# Design review: a nanobody against the ribonuclease P protein component

The surface covered by this nanobody lay across several β-strands of the ribonuclease P protein component from Bacillota, and extended onto the neighboring helices and loops. It combined aromatic and aliphatic side chains with many lysines and arginines.

Target sequence: MNKDQTLRNNKEFRYVYDKGKSFANKYIVMFFIKNELGFNRVGFSTTKKLGNSVVRNKFKRRMKESYRLNKDKFKQGYDIVFLSRPSAKDIDYKSIESAILHLGKISKLLIKG

Starting nanobody: EVQLVESGGGVVQPGGSLRLSCAASGFTEDDIRFSWVRQAPGKGPEWVSSIILIVDITLYADSVKGRFTISRDNSKNTLYLQMNSLRPEDTALYYCARDGGDTSGEGSRGYFDHSSQGTLVTVSS

Backbone model:
Amino acid sequence: MNKDQTLRNNKEFRYVYDKGKSFANKYIVMFFIKNELGFNRVGFSTTKKLGNSVVRNKFKRRMKESYRLNKDKFKQGYDIVFLSRPSAKDIDYKSIESAILHLGKISKLLIKG
Amino acid sequence: EVQLVESGGGVVQPGGSLRLSCAASGFTEDDIRFSWVRQAPGKGPEWVSSIILIVDITLYADSVKGRFTISRDNSKNTLYLQMNSLRPEDTALYYCARDGGDTSGEGSRGYFDHSSQGTLVTVSS
Repeated sequence: MNKDQTLRNNKEFRYVYDKGKSFANKYIVMFFIKNELGFNRVGFSTTKKLGNSVVRNKFKRRMKESYRLNKDKFKQGYDIVFLSRPSAKDIDYKSIESAILHLGKISKLLIKG
Repeated sequence: EVQLVESGGGVVQPGGSLRLSCAASGFTEDDIRFSWVRQAPGKGPEWVSSIILIVDITLYADSVKGRFTISRDNSKNTLYLQMNSLRPEDTALYYCARDGGDTSGEGSRGYFDHSSQGTLVTVSS
């Protein structure tokens, strides 16, 4: 993803946490709010309860890759944060991807086919 | 249904302190966001502070930064608002509110989702 398509600083994350809607499944929480940019900006975060920094950075990278490969399925014009829950500690990539797509579905952010 | 019970309000002089409590029945540790909201007489609701539990992030309105501290005690399912250096403009009815995130597709309950009576804080000399 391009750098302008990612949330980059604490103010951007905090705004989404503060004003955004939240949806959750067992593994991942998604916050989102409409922006005025016409494209999505996406941030990725992990709970410290997920594990050490190596575990957290690996999980964050997997969420980012999962979104990147599926971004064309998402409606545009939103700031989005994906945040791991502790129960996600040992799930595989396919489960991460399924959790992200499920959040898109229940939040109605997926483009209807 | 989840019930929220606020307590700790009262009358205090300017510069004084109060600690508000919000006890939740039926809350779980998996709740996502809790907030304090206040409503002064004749005015609309004003967001005061939030805690995003799973990332341990606290947020404050500019009008209360440095004076108010939001915190939580998981063992008692209780949310707190420590209010220091109180001013007359802090006089309001204070509510706590939760947003538990939607797991069923019914939508999140929103920022101001509360069913409580609140607790009154009066700051006067």

Numbering runs sequentially along each chain and follows no antibody scheme. The target's strands contributed S22, F23, A24, V29, F31 and L83, and the surrounding segments added R14, Y17, D18, K19, T47, R85 and P86. Every structure and every effect on binding described here was predicted computationally, and none was measured. Each variant was built on the running best, initially the starting nanobody, and compared with it.

## 1. I52→R/G101→Q

The pair I52→R/G101→Q, in CDR2 and CDR3 respectively, came out behind the starting design in the prediction. It put a long, charged side chain in place of a hydrophobic one and removed a flexible glycine. Neither design could be placed reliably on the target, so no contact explained the result.

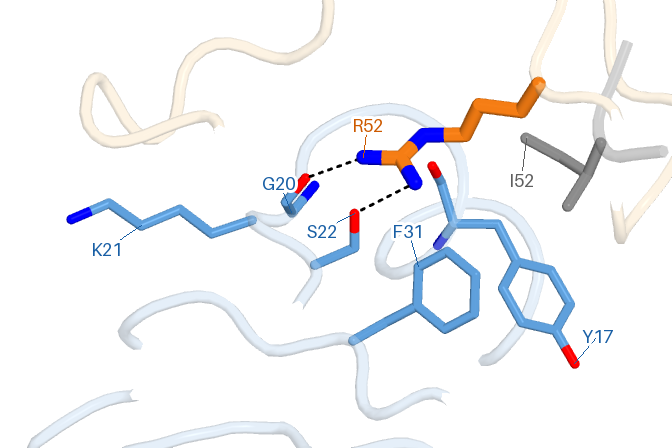
I52→R near target Y17, S22 and F31, with the old side chain in gray, the new one in orange and target residues in blue. Throughout, dashed lines are the polar contacts of just the one model drawn; the description keeps to bonds found in a majority of the models.

## 2. R33→F/I52→V

R33→F/I52→V scored below the starting design. CDR1 exchanged a positive charge for an aromatic ring, while the CDR2 side chain became one carbon shorter. The binding geometry remained uncertain, and the effects of the two mutations could not be separated.

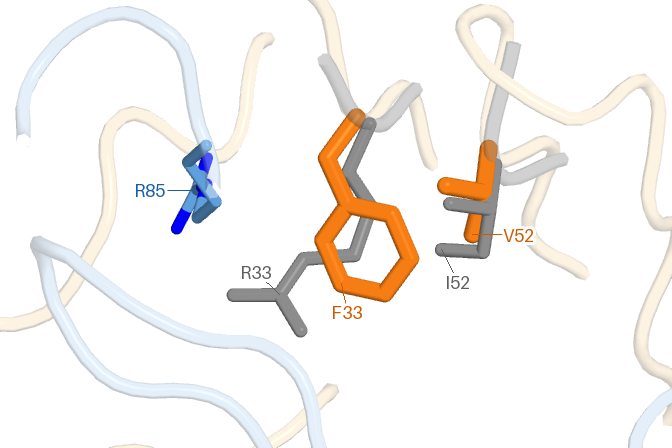
R33→F/I52→V with target R85, the old binder superimposed on the new pose.

## 3. I32→M/R33→W

Changing adjacent CDR1 residues with I32→M/R33→W was computed to be unfavorable. Methionine is more flexible than isoleucine, and tryptophan offers a broad surface for burial, but together they produced no dependable placement from which to read a cause.

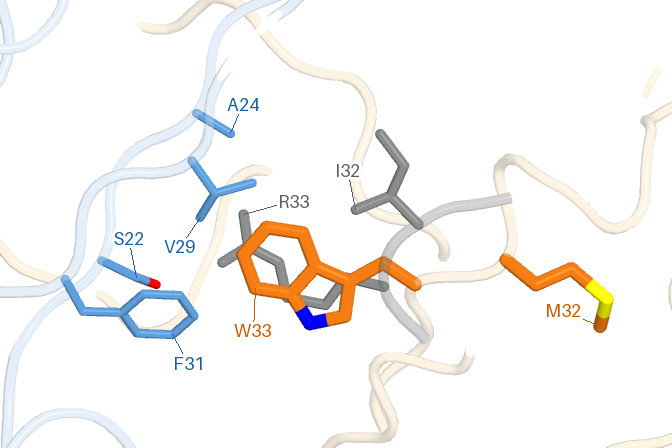
I32→M/R33→W near target S22, A24, V29 and F31, with the old binder overlaid on the new pose.

## 4. V55→L/D102→H

With V55→L/D102→H, the nanobody scored about level with the starting design, which remained the running best. The variant enlarged a hydrophobic CDR2 residue and removed a negative charge from CDR3. Its position on the target was still unresolved.

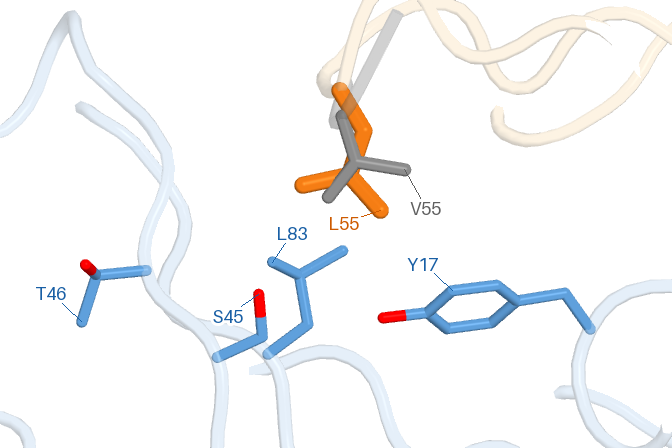
V55→L beside target Y17, S45, T46 and L83.

## 5. L59→D/G105→H

L59→D/G105→H fell behind in the prediction. A leucine at the end of CDR2 became acidic, and a CDR3 glycine gained a ring. An added negative charge might seem suited to such a basic target, but neither design settled into a trustworthy arrangement that could show what these residues met.

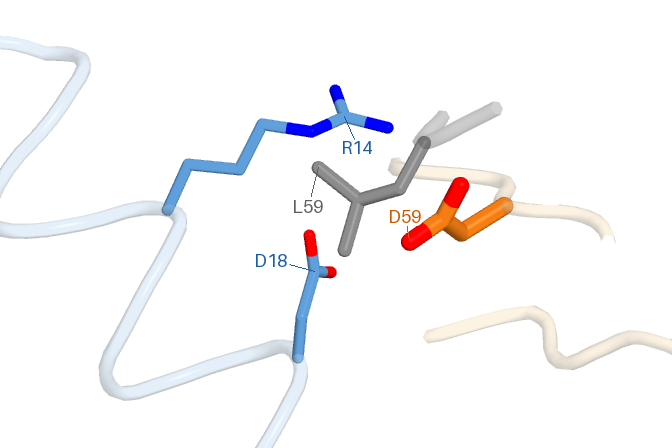
L59→D with target R14 and D18.

## 6. R33→H/G105→P

The variant carrying R33→H/G105→P scored below the running best. Histidine shortened the CDR1 side chain and largely removed its charge, while proline restricted the CDR3 backbone and removed an amide hydrogen. With docking uncertain before and after, the cause stayed open.

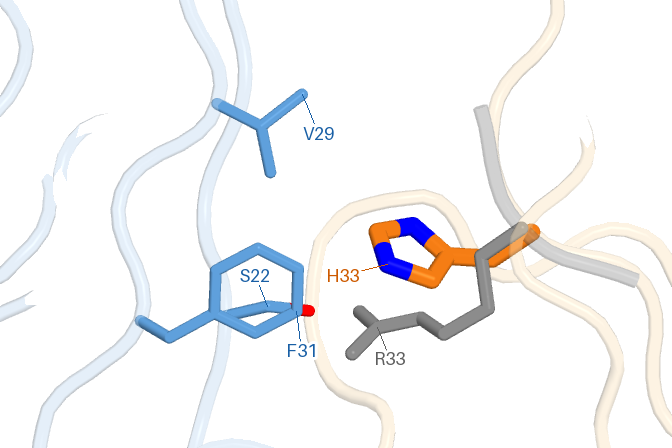
R33→H near target S22, V29 and F31, with the old binder aligned to the new pose.

## 7. I54→L

The single CDR2 mutation I54→L came out ahead in the prediction and became the running best. The nanobody now had a well-defined placement. Binder L54 rested against target L83 and P86, and its backbone formed a hydrogen bond to target T47.

Leucine and isoleucine have the same size and similar hydrophobicity, so shape was the likely difference. Moving the branch one carbon away from the backbone may have let the side chain fit this nonpolar patch while the main chain reached its partner.

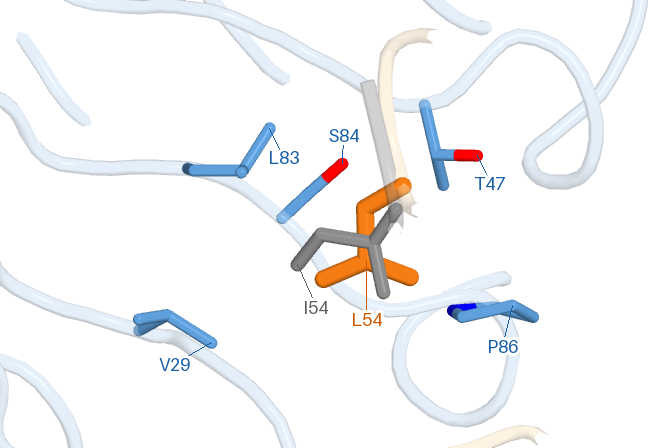
I54→L among target V29, T47, L83, S84 and P86.

## 8. L54→Y/S108→T

L54→Y/S108→T was computed to be unfavorable relative to the new running best. Beforehand, binder L54 had occupied the patch at target L83 and P86, and binder S108 in CDR3 had shared a main-chain hydrogen bond with target S22. Afterward, the complex was no longer reliably defined. Tyrosine may have been too large for the patch, or the branched threonine may have disturbed the backbone pairing.

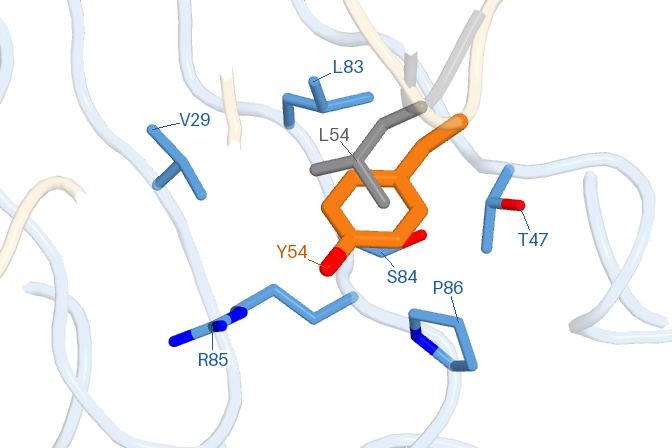
L54→Y with target T47, L83, R85 and P86.

## 9. R33→Y/Y111→F

R33→Y/Y111→F scored far above the running best, and both mutations were carried forward. Binder R33 had donated hydrogen bonds to the backbone of target Y17 and G20, whereas Y33 bonded to target S22. In CDR3, Y111 had only grazed target D18 and K19, and F111 had no persistent partner.

The nanobody also shifted. Binder I32 moved from target F31 to R85, binder I52 took up contact with F31, and binder E29 reached target K49. Binder W47 and L59 drew away from target D18 and R14, respectively. Tyrosine's ring and hydroxyl may have suited a polar spot beside hydrophobic residues, although its contribution was not isolated from that of F111.

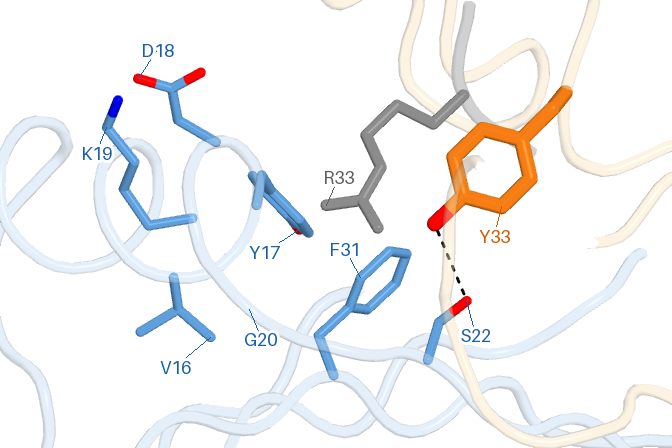
R33→Y near target Y17, G20, S22 and F31.

## 10. Y33→N/T58→W

The prediction put Y33→N/T58→W far behind. Binder N33 lost the hydrogen bond to target S22 and found no stable replacement, plausibly because asparagine lacked the reach. In CDR2, W58 kept the backbone hydrogen bond that T58 had made to target R14.

Elsewhere, binder I32 left target R85, and the salt bridges from binder D62 and K65 to target K19 and D18 disappeared. The local changes pointed toward position 33, but the bulky tryptophan could also have contributed.

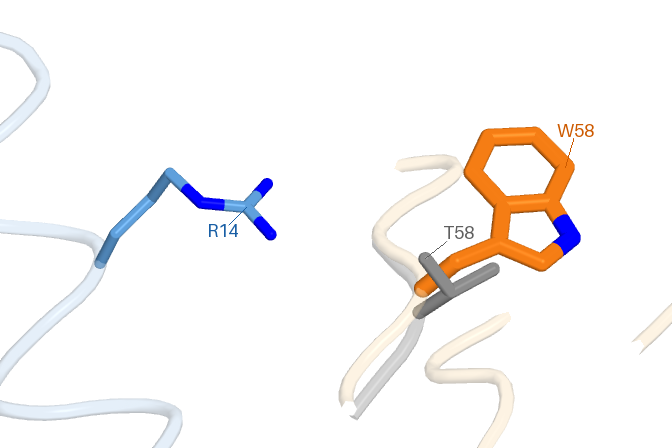
T58→W beside target R14.

## 11. T103→D/S104→D

T103→D/S104→D, in CDR3, was computed to be favorable and became the running best. Binder T103 had made no lasting contact, and D103 only brushed target A24. The neighboring position changed more: S104 had lightly touched A24, while D104 lay against target N25 and H102.

These contacts, along with added negative charge near a basic protein, offered a plausible explanation. Neither aspartate formed a salt bridge, however, and neither was tested alone.

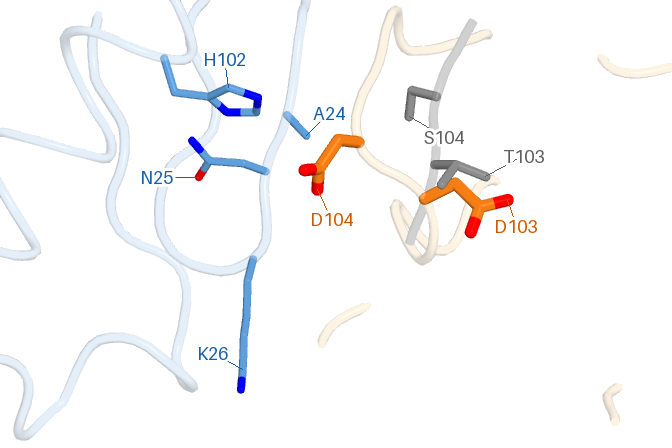
T103→D/S104→D near target A24, N25, K26 and H102, with the old binder superimposed on the new pose.

## 12. E29→R/Y33→K

With E29→R/Y33→K in CDR1, the design scored far below the running best. Binder E29 had leaned on target K49, but R29 held no regular contact. Binder K33 bonded to the backbone of target Y17, replacing tyrosine's bond to target S22.

As the nanobody shifted, its L54 lost packing against target T47 and its K65 lost the salt bridge to target D18. Renewed contact between binder L59 and target R14, and separation of K65 from the like-charged target K19, evidently did not compensate. Extra positive charge probably suited this basic surface poorly.

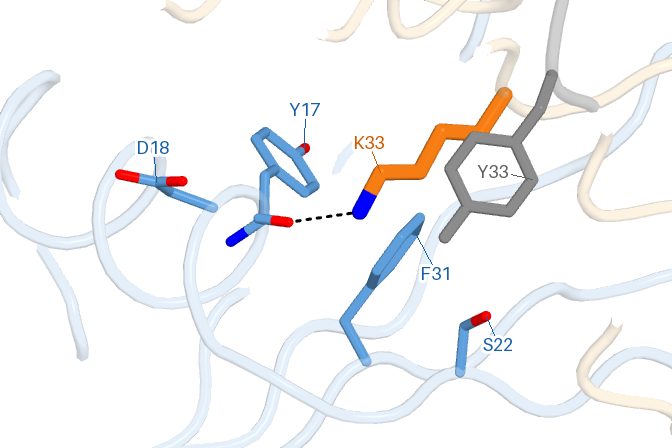
Y33→K with target Y17, D18, S22 and F31.

## 13. E106→I

On its own, E106→I in CDR3 was computed to be strongly unfavorable. The glutamate had lain against target F23, whereas isoleucine only skimmed F23 and S22. Target R85 lost both its salt bridge with binder D30 and its hydrogen bond with the backbone of binder G101, and binder D104 left target N25.

An aromatic neighbor was therefore no guarantee that a hydrophobic residue would fit. Glutamate's reach, flexibility or charge may have helped position the whole loop.

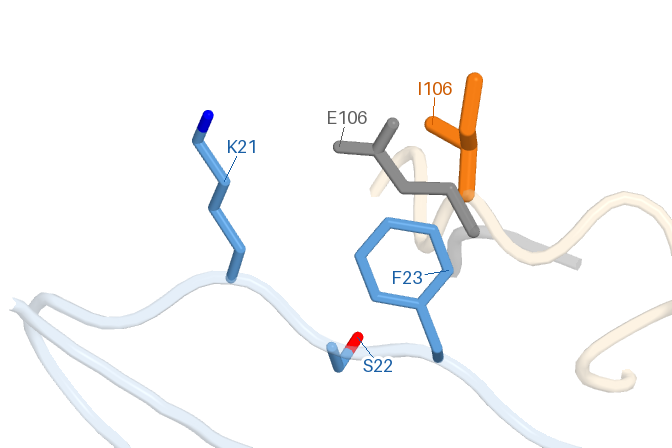
Binder E106→I beside target K21, S22 and F23.

## 14. G105→L/E106→Y

G105→L/E106→Y came out far behind in the prediction. Binder Y106 spread over target S22, F23 and A24 and paired its backbone with S22, while binder E29 gained contact with target P86. However, binder L105 lost glycine's main-chain hydrogen bond to A24 and made only glancing contact with F23.

The links from binder D30 and G101 to target R85, and from binder D104 to target N25, broke again. Broader packing at one position apparently could not offset these losses.

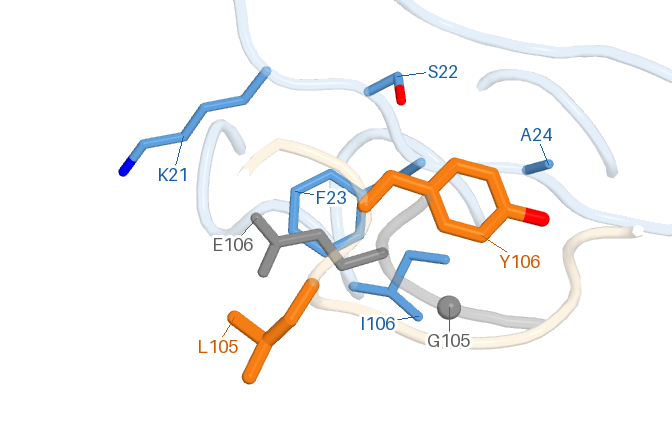
Binder G105→L/E106→Y near target S22, F23, A24 and I106.

## 15. G105→E/E106→P

The combination G105→E/E106→P scored far below the running best. Proline preserved the contact with target F23, but binder E105 merely grazed that ring and lacked glycine's backbone bond to target A24. Binder D104 parted from target N25 and H102, and the salt bridge between binder D30 and target R85 was lost. Touching F23 seemed insufficient once the neighboring stretch of CDR3 had loosened.

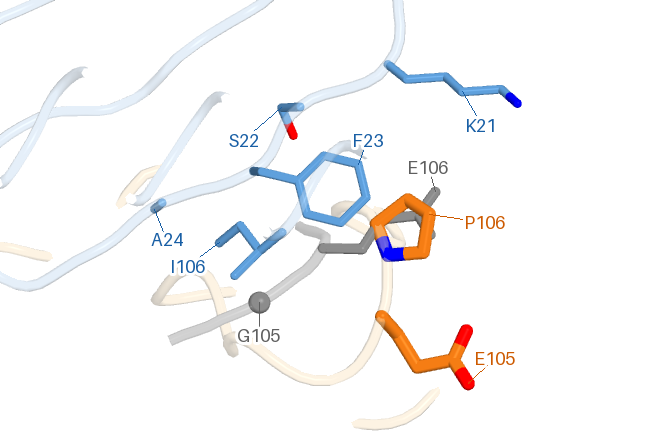
G105→E/E106→P with target K21, S22, F23 and A24.

## 16. I52→F/E106→D

I52→F/E106→D was strongly unfavorable in the computation. Binder I52 had nestled against target Y17 and F31, and binder E106 against target F23, but the variant had no credible docking arrangement. Phenylalanine may have crowded the aromatic patch, and aspartate, although still acidic, may have been too short. Either mutation could have caused the decline.

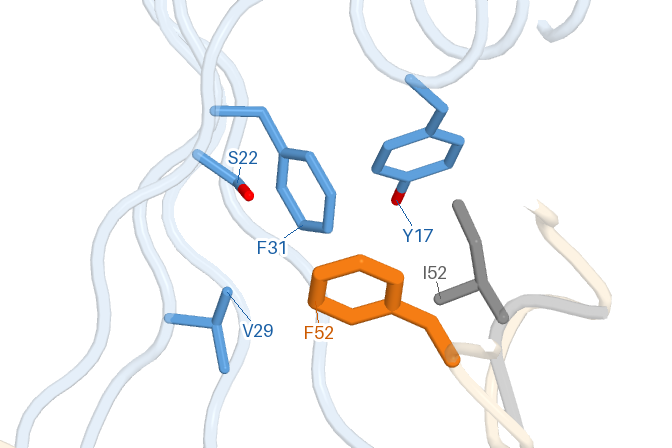
I52→F among target Y17, S22, V29 and F31.

## 17. I57→W/T58→Y

Placing I57→W/T58→Y in CDR2 left the design far behind in the prediction. In the running best, I57 contacted target Y17 and the backbone of T58 bonded to target R14. The variant could not be positioned with confidence. Adjacent large rings may have been too bulky beside this helix, though no reliable contacts were available to confirm that.

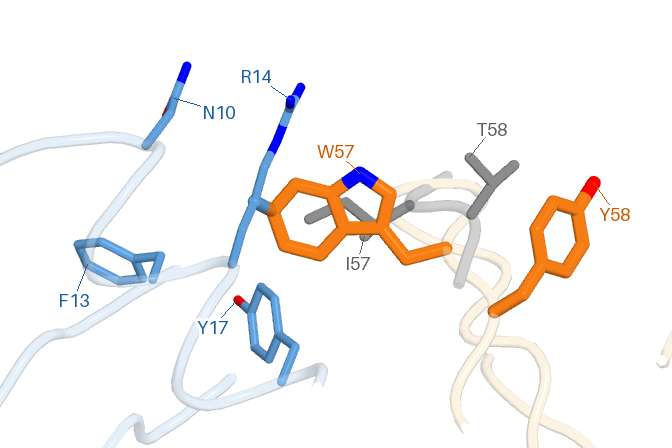
I57→W/T58→Y near target N10, F13, R14 and Y17.

## 18. I57→R/G105→L

I57→R/G105→L scored far below the running best, and the nanobody adopted a different orientation. Where binder I57 had rested on target Y17, R57 formed hydrogen bonds to the backbone of target Y17 and G20 and lay against target D18. Binder L105 lost the pairing with target A24 and had no consistent contact. The new polar bonds seemed a poor exchange for the original arrangement.

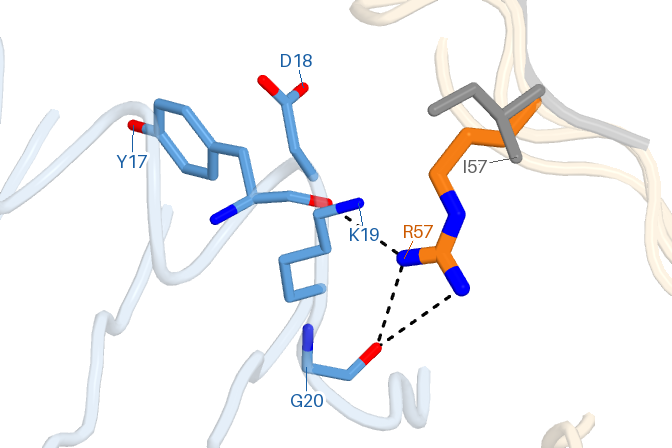
I57→R with target Y17, D18, K19 and G20, the old binder overlaid on the new pose.

## 19. G105→E

G105→E alone was computed to be strongly unfavorable. Binder G105 had paired with the backbone of target A24, and with glutamate there the nanobody had no reliable placement. Histidine, proline and leucine at this position had also appeared only in variants that scored lower, although always with a second mutation. The simplest inference was that the loop needed glycine's small size or conformational freedom to approach the strand.

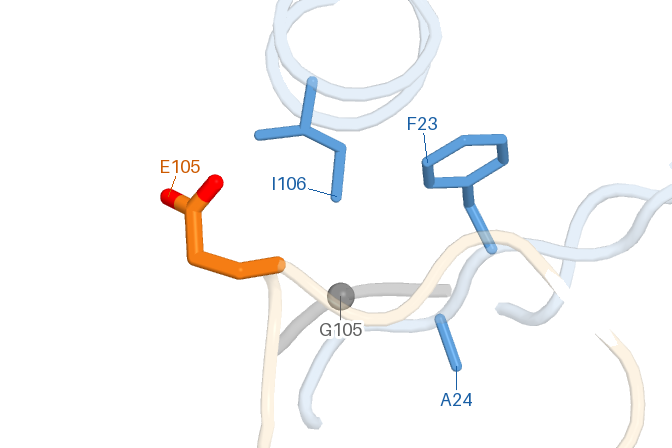
Binder G105→E beside target F23, A24 and I106.

## The final design and the target's preferences

The best design overall was variant 11, which carried R33→Y/I54→L/T103→D/S104→D/Y111→F and came out far ahead of the start in the prediction, with a confidently modelled interface.

Final nanobody: EVQLVESGGGVVQPGGSLRLSCAASGFTEDDIYFSWVRQAPGKGPEWVSSIILLVDITLYADSVKGRFTISRDNSKNTLYLQMNSLRPEDTALYYCARDGGDDDGEGSRGFFDHSSQGTLVTVSS

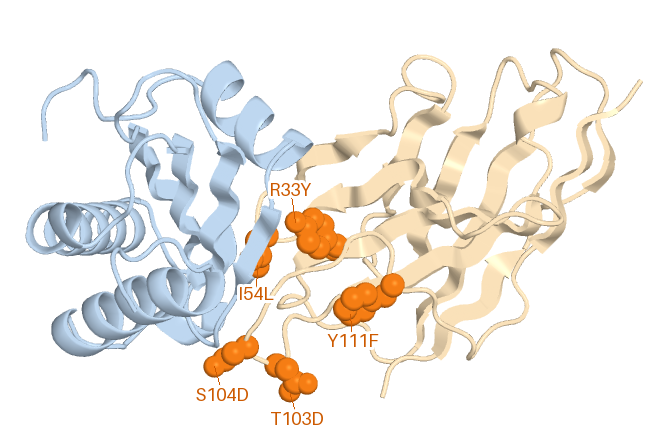
The whole final complex, with the target in pale blue, the binder in pale orange and side chains that differ from the start as orange spheres.

The predictions favored medium-sized aliphatic side chains in CDR2. Binder I52, V55, I57 and L59 gathered around target Y17, with I52 also reaching target F31 and V55 reaching target L83. Binder L54, against target T47, L83 and P86, was the only improvement traced to a single mutation. In CDR1, the favored arrangement had Y33 bonded to target S22 and I32 against target V29 and R85.

Along the target's strand, the predictions favored backbone pairing: binder G105 bonded to target A24 and binder G107 to target S22, with E106 between them lying on target F23. Glycine at 105 and glutamate at 106 were each supported by a single-mutation comparison. The backbones of binder G100 and G101 held target R85, and binder R109 bonded to the backbone of target Y17 and D18. Acidic residues lined the edges, where binder E29, D30 and D62 met target K49, R85 and K19, respectively, and binder D104 met target N25 and H102.

The clearest changes to avoid were replacements of binder G105 or E106. Paired mutations also argued, less directly, against large rings at binder positions 52, 54, 57 and 58, and against positive charge at 29, 33, 52 and 57. Overall, the predictions favored a compact hydrophobic CDR2, a tyrosine at 33, and an acidic, glycine-rich CDR3 able to lie close along the target's strand.